Engineer: The target is a MarR family winged helix-turn-helix transcriptional regulator from Serratia, possibly just one domain of it: MKNNVKNSNDMFDCEAGILGYLLRKASGAYKQKMEKELSQYQITAPQFVIMSIISNFEGCSNADLARLALLTPQTVSLILVRLEKLELIERLPHPRYKRVQIIKLSTHGESLFASCDKVINKLESTLEDEFSADEIKVIRRWLGKIISE

The starting binder is a nanobody, numbered sequentially along its chain: QVQLQESGGGLVMTGGSLRLSCAVSGRTSDISSMAWFRQAPGKEREFVSGMLRWFGATYSADSVKDRFTISRDKTKNTVYLQMNSLKPEDTAVYYCAAKDTSTGKSDSSRYSSYYWGQGTQVTVSS

Predicted starting complex, target first:
């Protein structure tokens, strides 16, 4: 079992790690920060992602939600059931096809989403602290390269 | 405090193409998505196509899927809607919209968190 002593002299040296490992560690650390910020609203990160898509894309199907959120259709269905129980979403008649229903955020859901999005946007902005616009451009290019390969 | 200015609308024949532009100025750091909406006479404003900040993904309404494409020119801070294979039912005023989740725009209205452009008319004739 490893024992870690947390001191300034014992801190992780990011200059020594290979980029793939650093990417994995950074992703995990960011996810933990995101979950911490969302916990005050009792919303999980996957729930936040689904609410974001619903809020921004009208008429999105469960299949579209799964694709956009990078979740399985089964997971999306469970999240929608939970969000409906919390009265954060509601179903409306389709504007053209009245027998078809669309999912939207309720008034309470929009308010809660706005609060969540605000704290997450603040967290997101800290990623650019101490970096120039040109440095951020390089970071985005590097990440984009990895995503598209 | 986002400002949106549409251009590129006009009259086009059925089967033709148009590209709408939306120049974006002001503060964009709190914008969660950019989208195009349209409103035909006597009808409610409807979603056409959008682009999410969080995922860089795009999504279009089924009625325009495969015909309309939203895109962005990051260097010019401009959002586009490429409209191909136009039909008479696409005739509408087209609005560029930006969803802002910051303070000052929250209320119970369906589109209350959006900044809107002035709109550009697209008319498709037979």
């Amino acid at each position: 079992m490893k024992n870690n002593v947390k001191n300034s002299n014992d801190m992780f040296d990011c200059e020594a790690g290979i980029l793939g490992y650093l990417l994995r560690k950074a992703s995990g650390a960011y996810k933990q920060k995101m979950e911490k910020e969302l916990s005050q609203y009792q919303i999980t990160a996957p729930q936040f992602v689904i609410m974001s898509i619903i809020s921004n894309f009208e008429g999105c199907s469960n299949a579209d939600l799964a694709r956009l959120a990078l979740l399985t259709p089964q997971t999306v269905s469970l999240i929608l059931v939970r969000l409906e129980k919390l009265e954060l979403i509601e179903r409306l008649p389709h504007p053209r096809y009245k027998r078809v229903q669309i999912i939207k955020l309720s008034t309470h859901g929009e308010s809660l989403f706005a609060s969540c999005d605000k704290v997450i946007n603040k967290l997101e902005s800290t990623l650019e602290d101490e970096f120039s616009a040109d440095e951020i451009k390089v970071i985005r290019r590097w990440l984009g390269k990895i995503i598209s390969e | 405090q986002v400002q949106l200015q549409e251009s590129g609308g006009g009259l086009v024949m059925t089967g033709g193409s148009l590209r709408l532009s939306c120049a974006v100025s002001g503060r964009t750091s709190d914008i969660s998505s950019m989208a195009w909406f349209r409103q035909a006479p006597g009808k409610e404003r409807e979603f056409v196509s959008g682009m999410l900040r969080w995922f860089g993904a795009t999504y279009s309404a089924d009625s325009v899927k495969d015909r309309f494409t939203i895109s962005r020119d990051k260097t010019k801070n401009t959002v586009y809607l490429q409209m191909n294979s136009l039909k008479p039912e696409d005739t509408a005023v087209y609005y560029c919209a930006a969803k802002d989740t910051s303070t000052g725009k929250s209320d119970s209205s369906r589109y209350s968190s959006y900044y809107w452009g002035q709109g550009t008319q697209v008319t498709v004739s037979s």

Analyst: All the structures and binding outcomes we discuss are computed predictions, not measurements.

Engineer: What does Thr103Asn do in the binder's CDR3?

Analyst: It ranks about the same as the start, which remains our template. Neither polar side chain makes steady contact with the target. Binder Trp54 gains packing against target Asp117, Asn121 and Glu124, to no evident benefit.

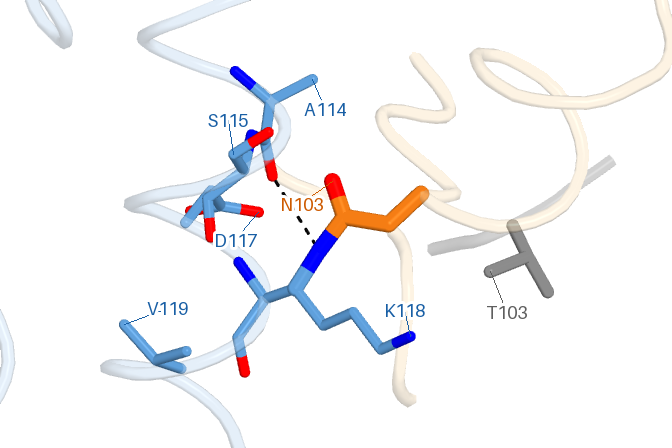
Thr103Asn near target Asp117 and Lys118, with the old side chain gray, the new one orange and target residues blue. Throughout, dashed lines are the polar contacts of just the one model drawn; the text follows the consensus of the predictions, so the two can differ.

Engineer: And Thr58Ser, in CDR2?

Analyst: The modelled interface is no better or worse. Both residues only graze target Phe57 and Leu68, so threonine's extra methyl group probably contributes little.

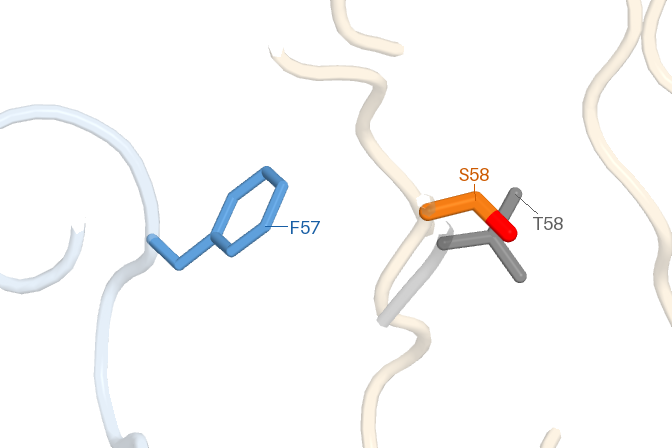
Thr58Ser beside target Phe57.

Engineer: What about Lys105Ile, in CDR3?

Analyst: The ranking holds level. A positive charge gives way to a hydrophobic side chain, but neither engages the target consistently.

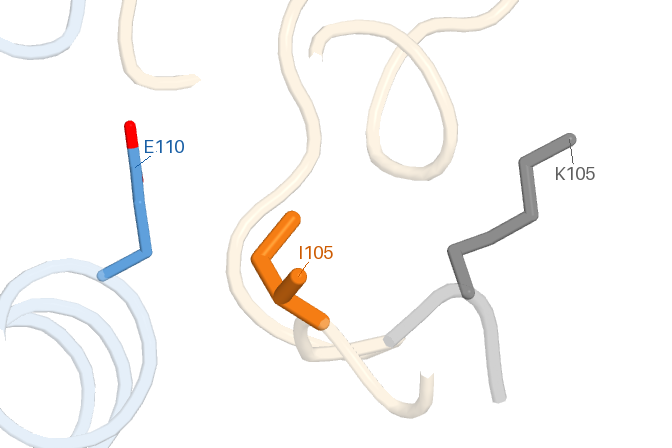
Lys105Ile near target Glu110, with the old binder overlaid on the new pose.

Engineer: Suppose we combine Ser33Ala in CDR1 with Trp54Leu in CDR2.

Analyst: By the model, that variant is about as likely to bind. Ala33 still rests against target Asn56 but loses serine's hydrogen bond. Leu54 keeps tryptophan's contact with target Phe48, while giving up Met34, Ile120 and a hydrogen bond to Asp117. Those losses appear affordable, but the template stays.

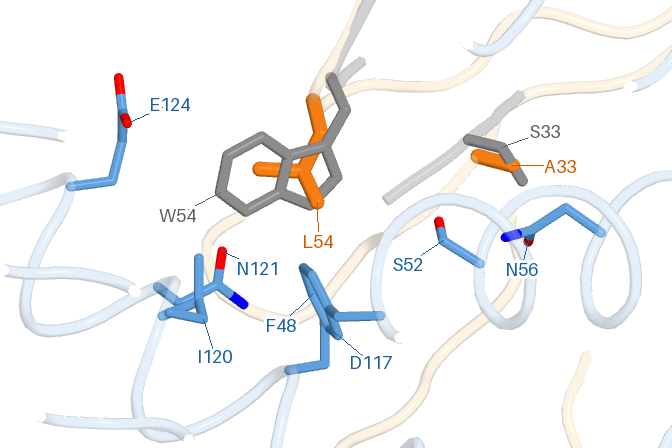
Trp54Leu and Ser33Ala, with target Phe48, Asn56, Asp117 and Ile120.

Engineer: How does Lys99Arg fare in CDR3?

Analyst: The modelled interface improves, and this becomes the template. Lysine forms a salt bridge with target Glu110 and hydrogen bonds to the side chain and backbone of target Ser55. Arginine keeps these and also bonds to target Asn56, plausibly because its broad guanidinium group can serve more partners. Binder Ser32 loses its bond to Asn56, while binder Arg110 gains one to the Ser55 backbone and packs against target Glu58.

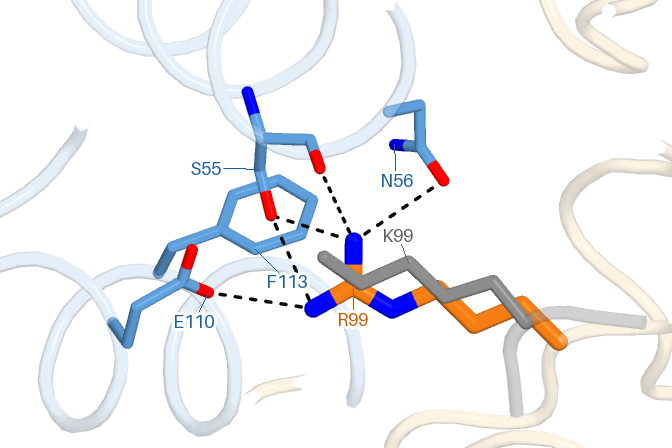
Lys99Arg with target Ser55, Asn56 and Glu110.

Engineer: What does Ser33Ala do alone on this template?

Analyst: It leaves the ranking essentially unchanged. Alanine again keeps the packing on target Asn56 without the hydrogen bond, suggesting that this hydroxyl is dispensable.

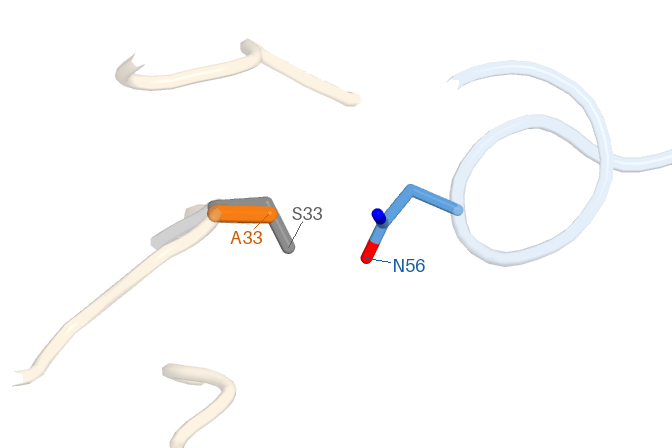
Ser33Ala beside target Asn56.

Engineer: Next is Tyr59Met, in CDR2.

Analyst: That ranks far worse. Tyrosine lies against target Phe57, Gly59, Cys60, Asp64 and Leu68, and hydrogen bonds to Asp64 and the Gly59 backbone. Methionine retains only Phe57 and Cys60. Binder Phe47 also comes away from target Phe57 and Glu58, and binder Arg99 loses target Asn56, so the cost may reflect loosening beyond the substituted position.

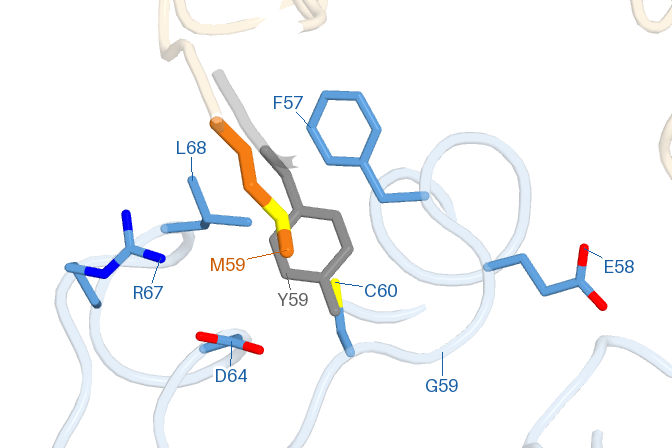
Tyr59Met with target Phe57, Gly59, Cys60, Asp64 and Leu68.

Engineer: And Tyr114Ser, in CDR3?

Analyst: The model makes this variant much less likely to bind. Tyrosine only brushes target Asn56, and serine has no lasting contact, which hardly explains the drop. However, binder Arg99 loses its bond to Asn56 and binder Thr101 leaves target Ala114. The ring may help hold CDR3 in shape.

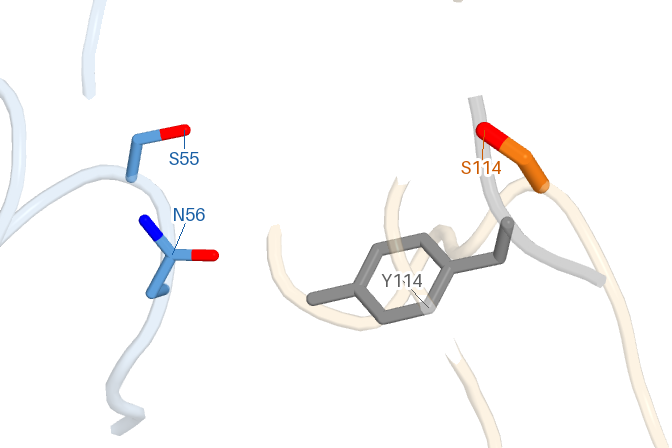
Tyr114Ser near target Ser55 and Asn56.

Engineer: What happens with Gly50Ile in CDR2 together with Arg99Ser?

Analyst: The ranking falls steeply, and the model cannot place the binder with confidence, so there are no new contacts to trust. Serine lacks the reach and charge behind arginine's links to target Ser55, Asn56 and Glu110. Isoleucine might crowd the spot where glycine skims target Phe57. Either substitution, or both, could be responsible.

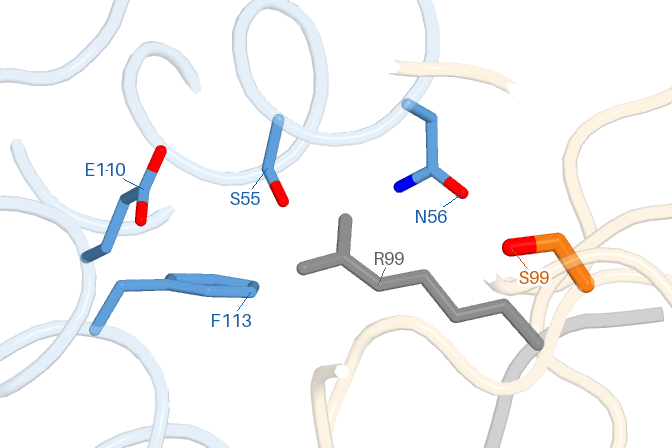
Arg99Ser with target Ser55, Asn56 and Glu110.

Engineer: How about Leu52Ile with Trp54Leu, both in CDR2?

Analyst: This pair ranks better, and both substitutions enter the template. Ile52 touches target Ile53, Asn56 and Phe57, just as leucine does. Leu54 preserves tryptophan's packing on target Phe48, Ile120, Asn121 and Glu124, without the hydrogen bond to Asp117. Binder Phe55 gains contact with target Ser52. The aliphatic pair may let the loop settle more snugly against the helices, but neither substitution can be credited alone.

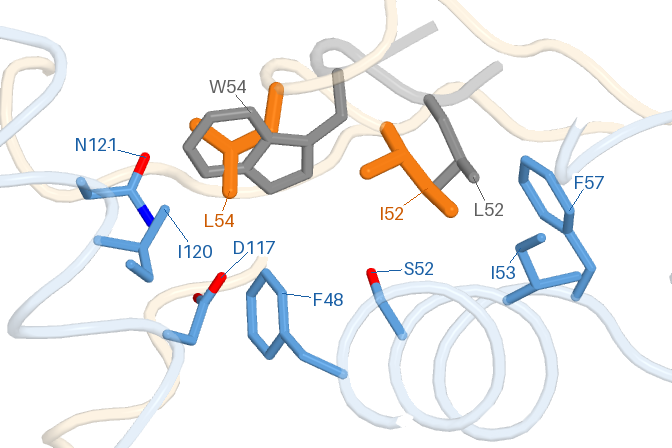
Trp54Leu and Leu52Ile, with target Phe48, Ile53, Phe57 and Ile120.

Engineer: Staying in CDR2, what of Leu54Arg with Ala57Arg?

Analyst: The modelled interface deteriorates sharply. Arg54 keeps target Phe48, makes a salt bridge with Asp117 and hydrogen bonds to Asn121, but loses leucine's packing on Ile120 and Glu124. Where alanine grazes target Phe57 and Leu68, Arg57 packs on Leu68 and brings its charge close to target Arg67. Binder Arg53 and Tyr59 also lose hydrogen bonds. Repulsion and lost hydrophobic contact could both outweigh the new salt bridge.

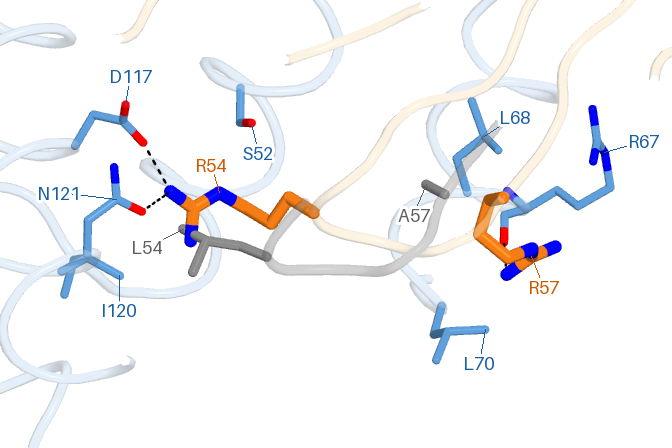
Leu54Arg and Ala57Arg, with target Arg67, Leu68, Asp117, Ile120 and Asn121.

Engineer: What do Arg110Asn and Tyr111Val do together in CDR3?

Analyst: They rank much worse than the template. Binder Arg110 packs against target Glu58, forms a salt bridge with it and bonds to the target's Ser55 backbone, while binder Tyr111 also hydrogen bonds to Glu58. Neither shorter replacement holds any steady contact, and binder Phe47 loses Glu58 too. Releasing that acidic loop residue is a likely cause, though the two substitutions' shares are unknown.

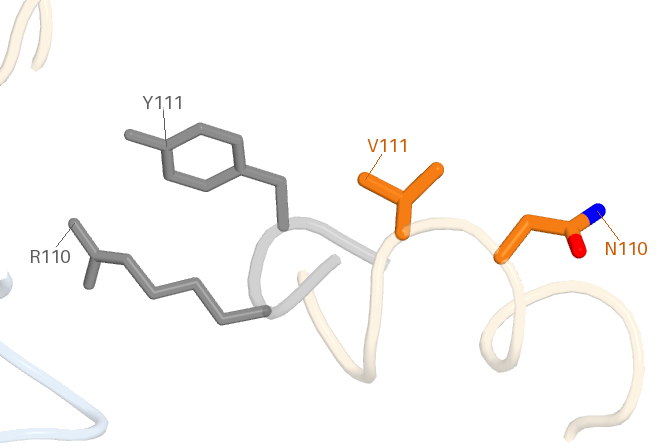
Arg110Asn and Tyr111Val, with the old binder overlaid on the new pose and no target residue near enough to draw.

Engineer: And Ser32Arg in CDR1 with Arg110Glu?

Analyst: Binding is far less likely, by the model. Ser32 hydrogen bonds to target Asp117 in the template, whereas arginine scarcely reaches it despite the opposite charge. The binder's new glutamate loses the links to target Ser55 and Glu58, and an acid is a poor partner for Glu58. Binder Arg53 also loses target Asn121, and binder Thr101 loses target Ala114 and Asp117. This again hints that Arg110 matters, without isolating it.

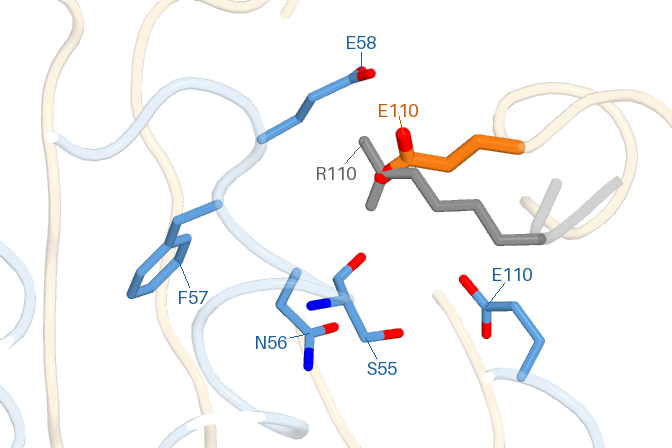
Arg110Glu with target Ser55, Asn56 and Glu58.

Engineer: What does Ala57Ile do in CDR2?

Analyst: The variant is more likely to bind, by the model, and takes over as the template. Alanine makes only glancing contact with target Phe57 and Leu68, while isoleucine packs against target Ile53 and Phe57. It probably fills spare room on this hydrophobic patch, without the charge that arginine brings near target Arg67.

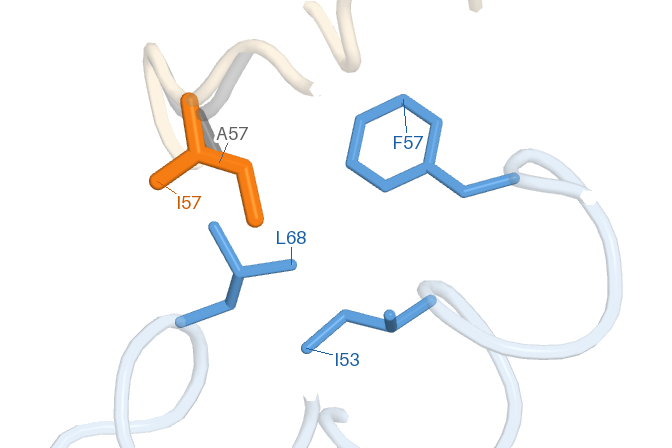
Ala57Ile with target Ile53, Phe57 and Leu68.

Engineer: How does Ser108Asn compare, in CDR3?

Analyst: It ranks about level. Serine brushes target Lys104 and Thr107, and asparagine forms a hydrogen bond to Thr107. Such a bond may do little more than replace one to water.

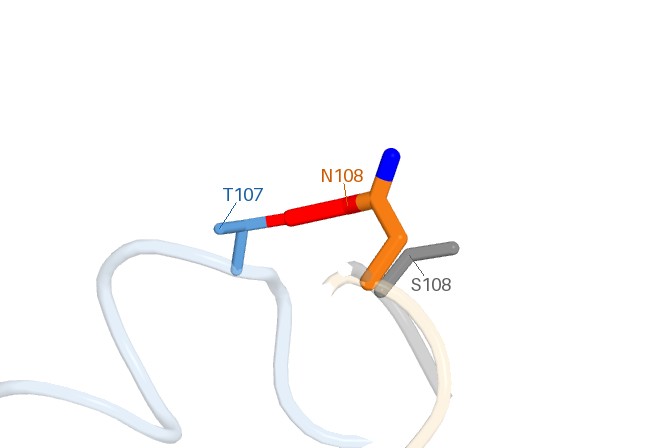
Ser108Asn beside target Thr107.

Engineer: And Arg53Lys, in CDR2?

Analyst: The modelled interface holds steady. Arginine hydrogen bonds to target Asn121, whereas lysine keeps the charge but finds no regular partner. That bond seems to count for little.

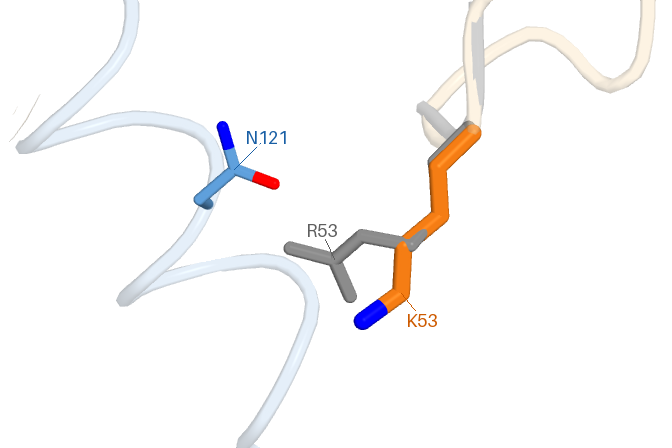
Arg53Lys near target Asn121.

Engineer: What about Ser109Arg, in CDR3?

Analyst: There is no appreciable change in rank. Neither residue stays in contact with the target, so the added charge has no apparent partner.

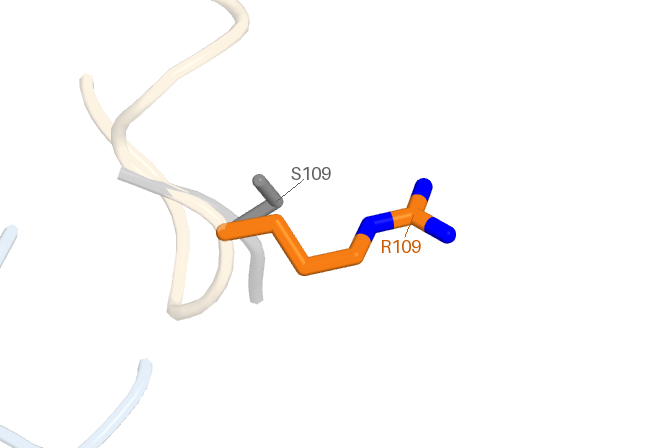
Ser109Arg, with no target residue close enough to show.

Engineer: What comes of Tyr59Leu, in CDR2?

Analyst: It ranks about the same, so the template keeps tyrosine. Leucine packs only on target Phe57, giving up Cys60, Leu68 and the hydrogen bonds to Asp64 and the Gly59 backbone. Binder Phe47 loses target Glu58, and binder Ile57 loses target Phe57. In possible compensation, binder Ser32 and Ser33 gain contacts with target Asn56, binder Lys74 forms a salt bridge with target Glu128, and binder Asp62 no longer sits near the like charge of target Asp64. The contacts don't settle why leucine is tolerated when methionine, on an earlier template, is not.

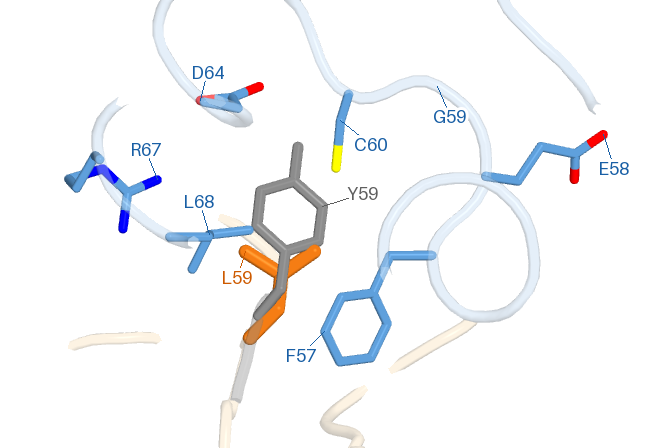
Tyr59Leu with target Phe57, Gly59, Cys60, Asp64 and Leu68.

Engineer: Which design is best overall?

Analyst: The one carrying Leu52Ile, Trp54Leu, Ala57Ile and Lys99Arg. It ranks far better than the start, and its predicted interface is confident.

Its sequence is: QVQLQESGGGLVMTGGSLRLSCAVSGRTSDISSMAWFRQAPGKEREFVSGMIRLFGITYSADSVKDRFTISRDKTKNTVYLQMNSLKPEDTAVYYCAARDTSTGKSDSSRYSSYYWGQGTQVTVSS

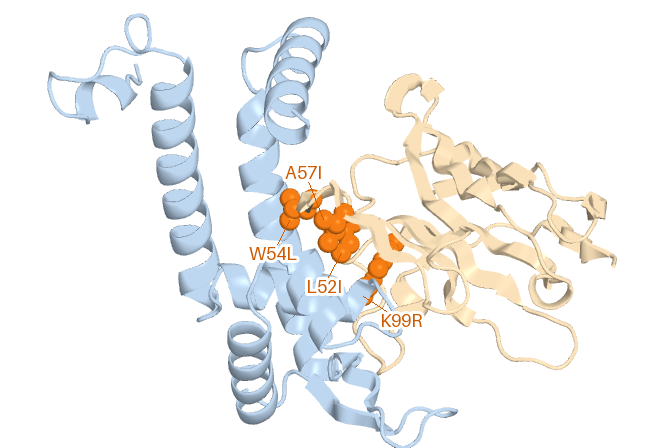
The final complex, with the target pale blue, the binder pale orange and the side chains that differ from the start as orange spheres.

Engineer: So what does this target want from a binder?

Analyst: The predictions favor a hydrophobic CDR2 alongside a CDR3 that offers positive charges and hydrogen bonds. Binder Ile52 and Ile57 cover target Ile53 and Phe57, with framework Phe47 also on Phe57. Binder Leu54 and Phe55 meet the helical surface around target Phe48, Val49 and Ile120. Binder Tyr59 reaches from target Phe57 to Asp64, although leucine can stand in for it.

In CDR3, the model prefers arginine at binder position 99, facing target Ser55, Asn56 and Glu110. It also favors keeping binder Arg110 and Tyr111 on target Glu58, and binder Tyr114 as a probable support for the loop.

The substitutions to avoid, by these predictions, are methionine at binder position 59 and serine at 114. Paired substitutions also warn against arginines in the hydrophobic CDR2 patch, especially near target Arg67, against removing the arginines at 99 or 110, and possibly against bulk at 50. Changing residues that make little contact, or adding a lone hydrogen bond at the edge, brings no predicted gain.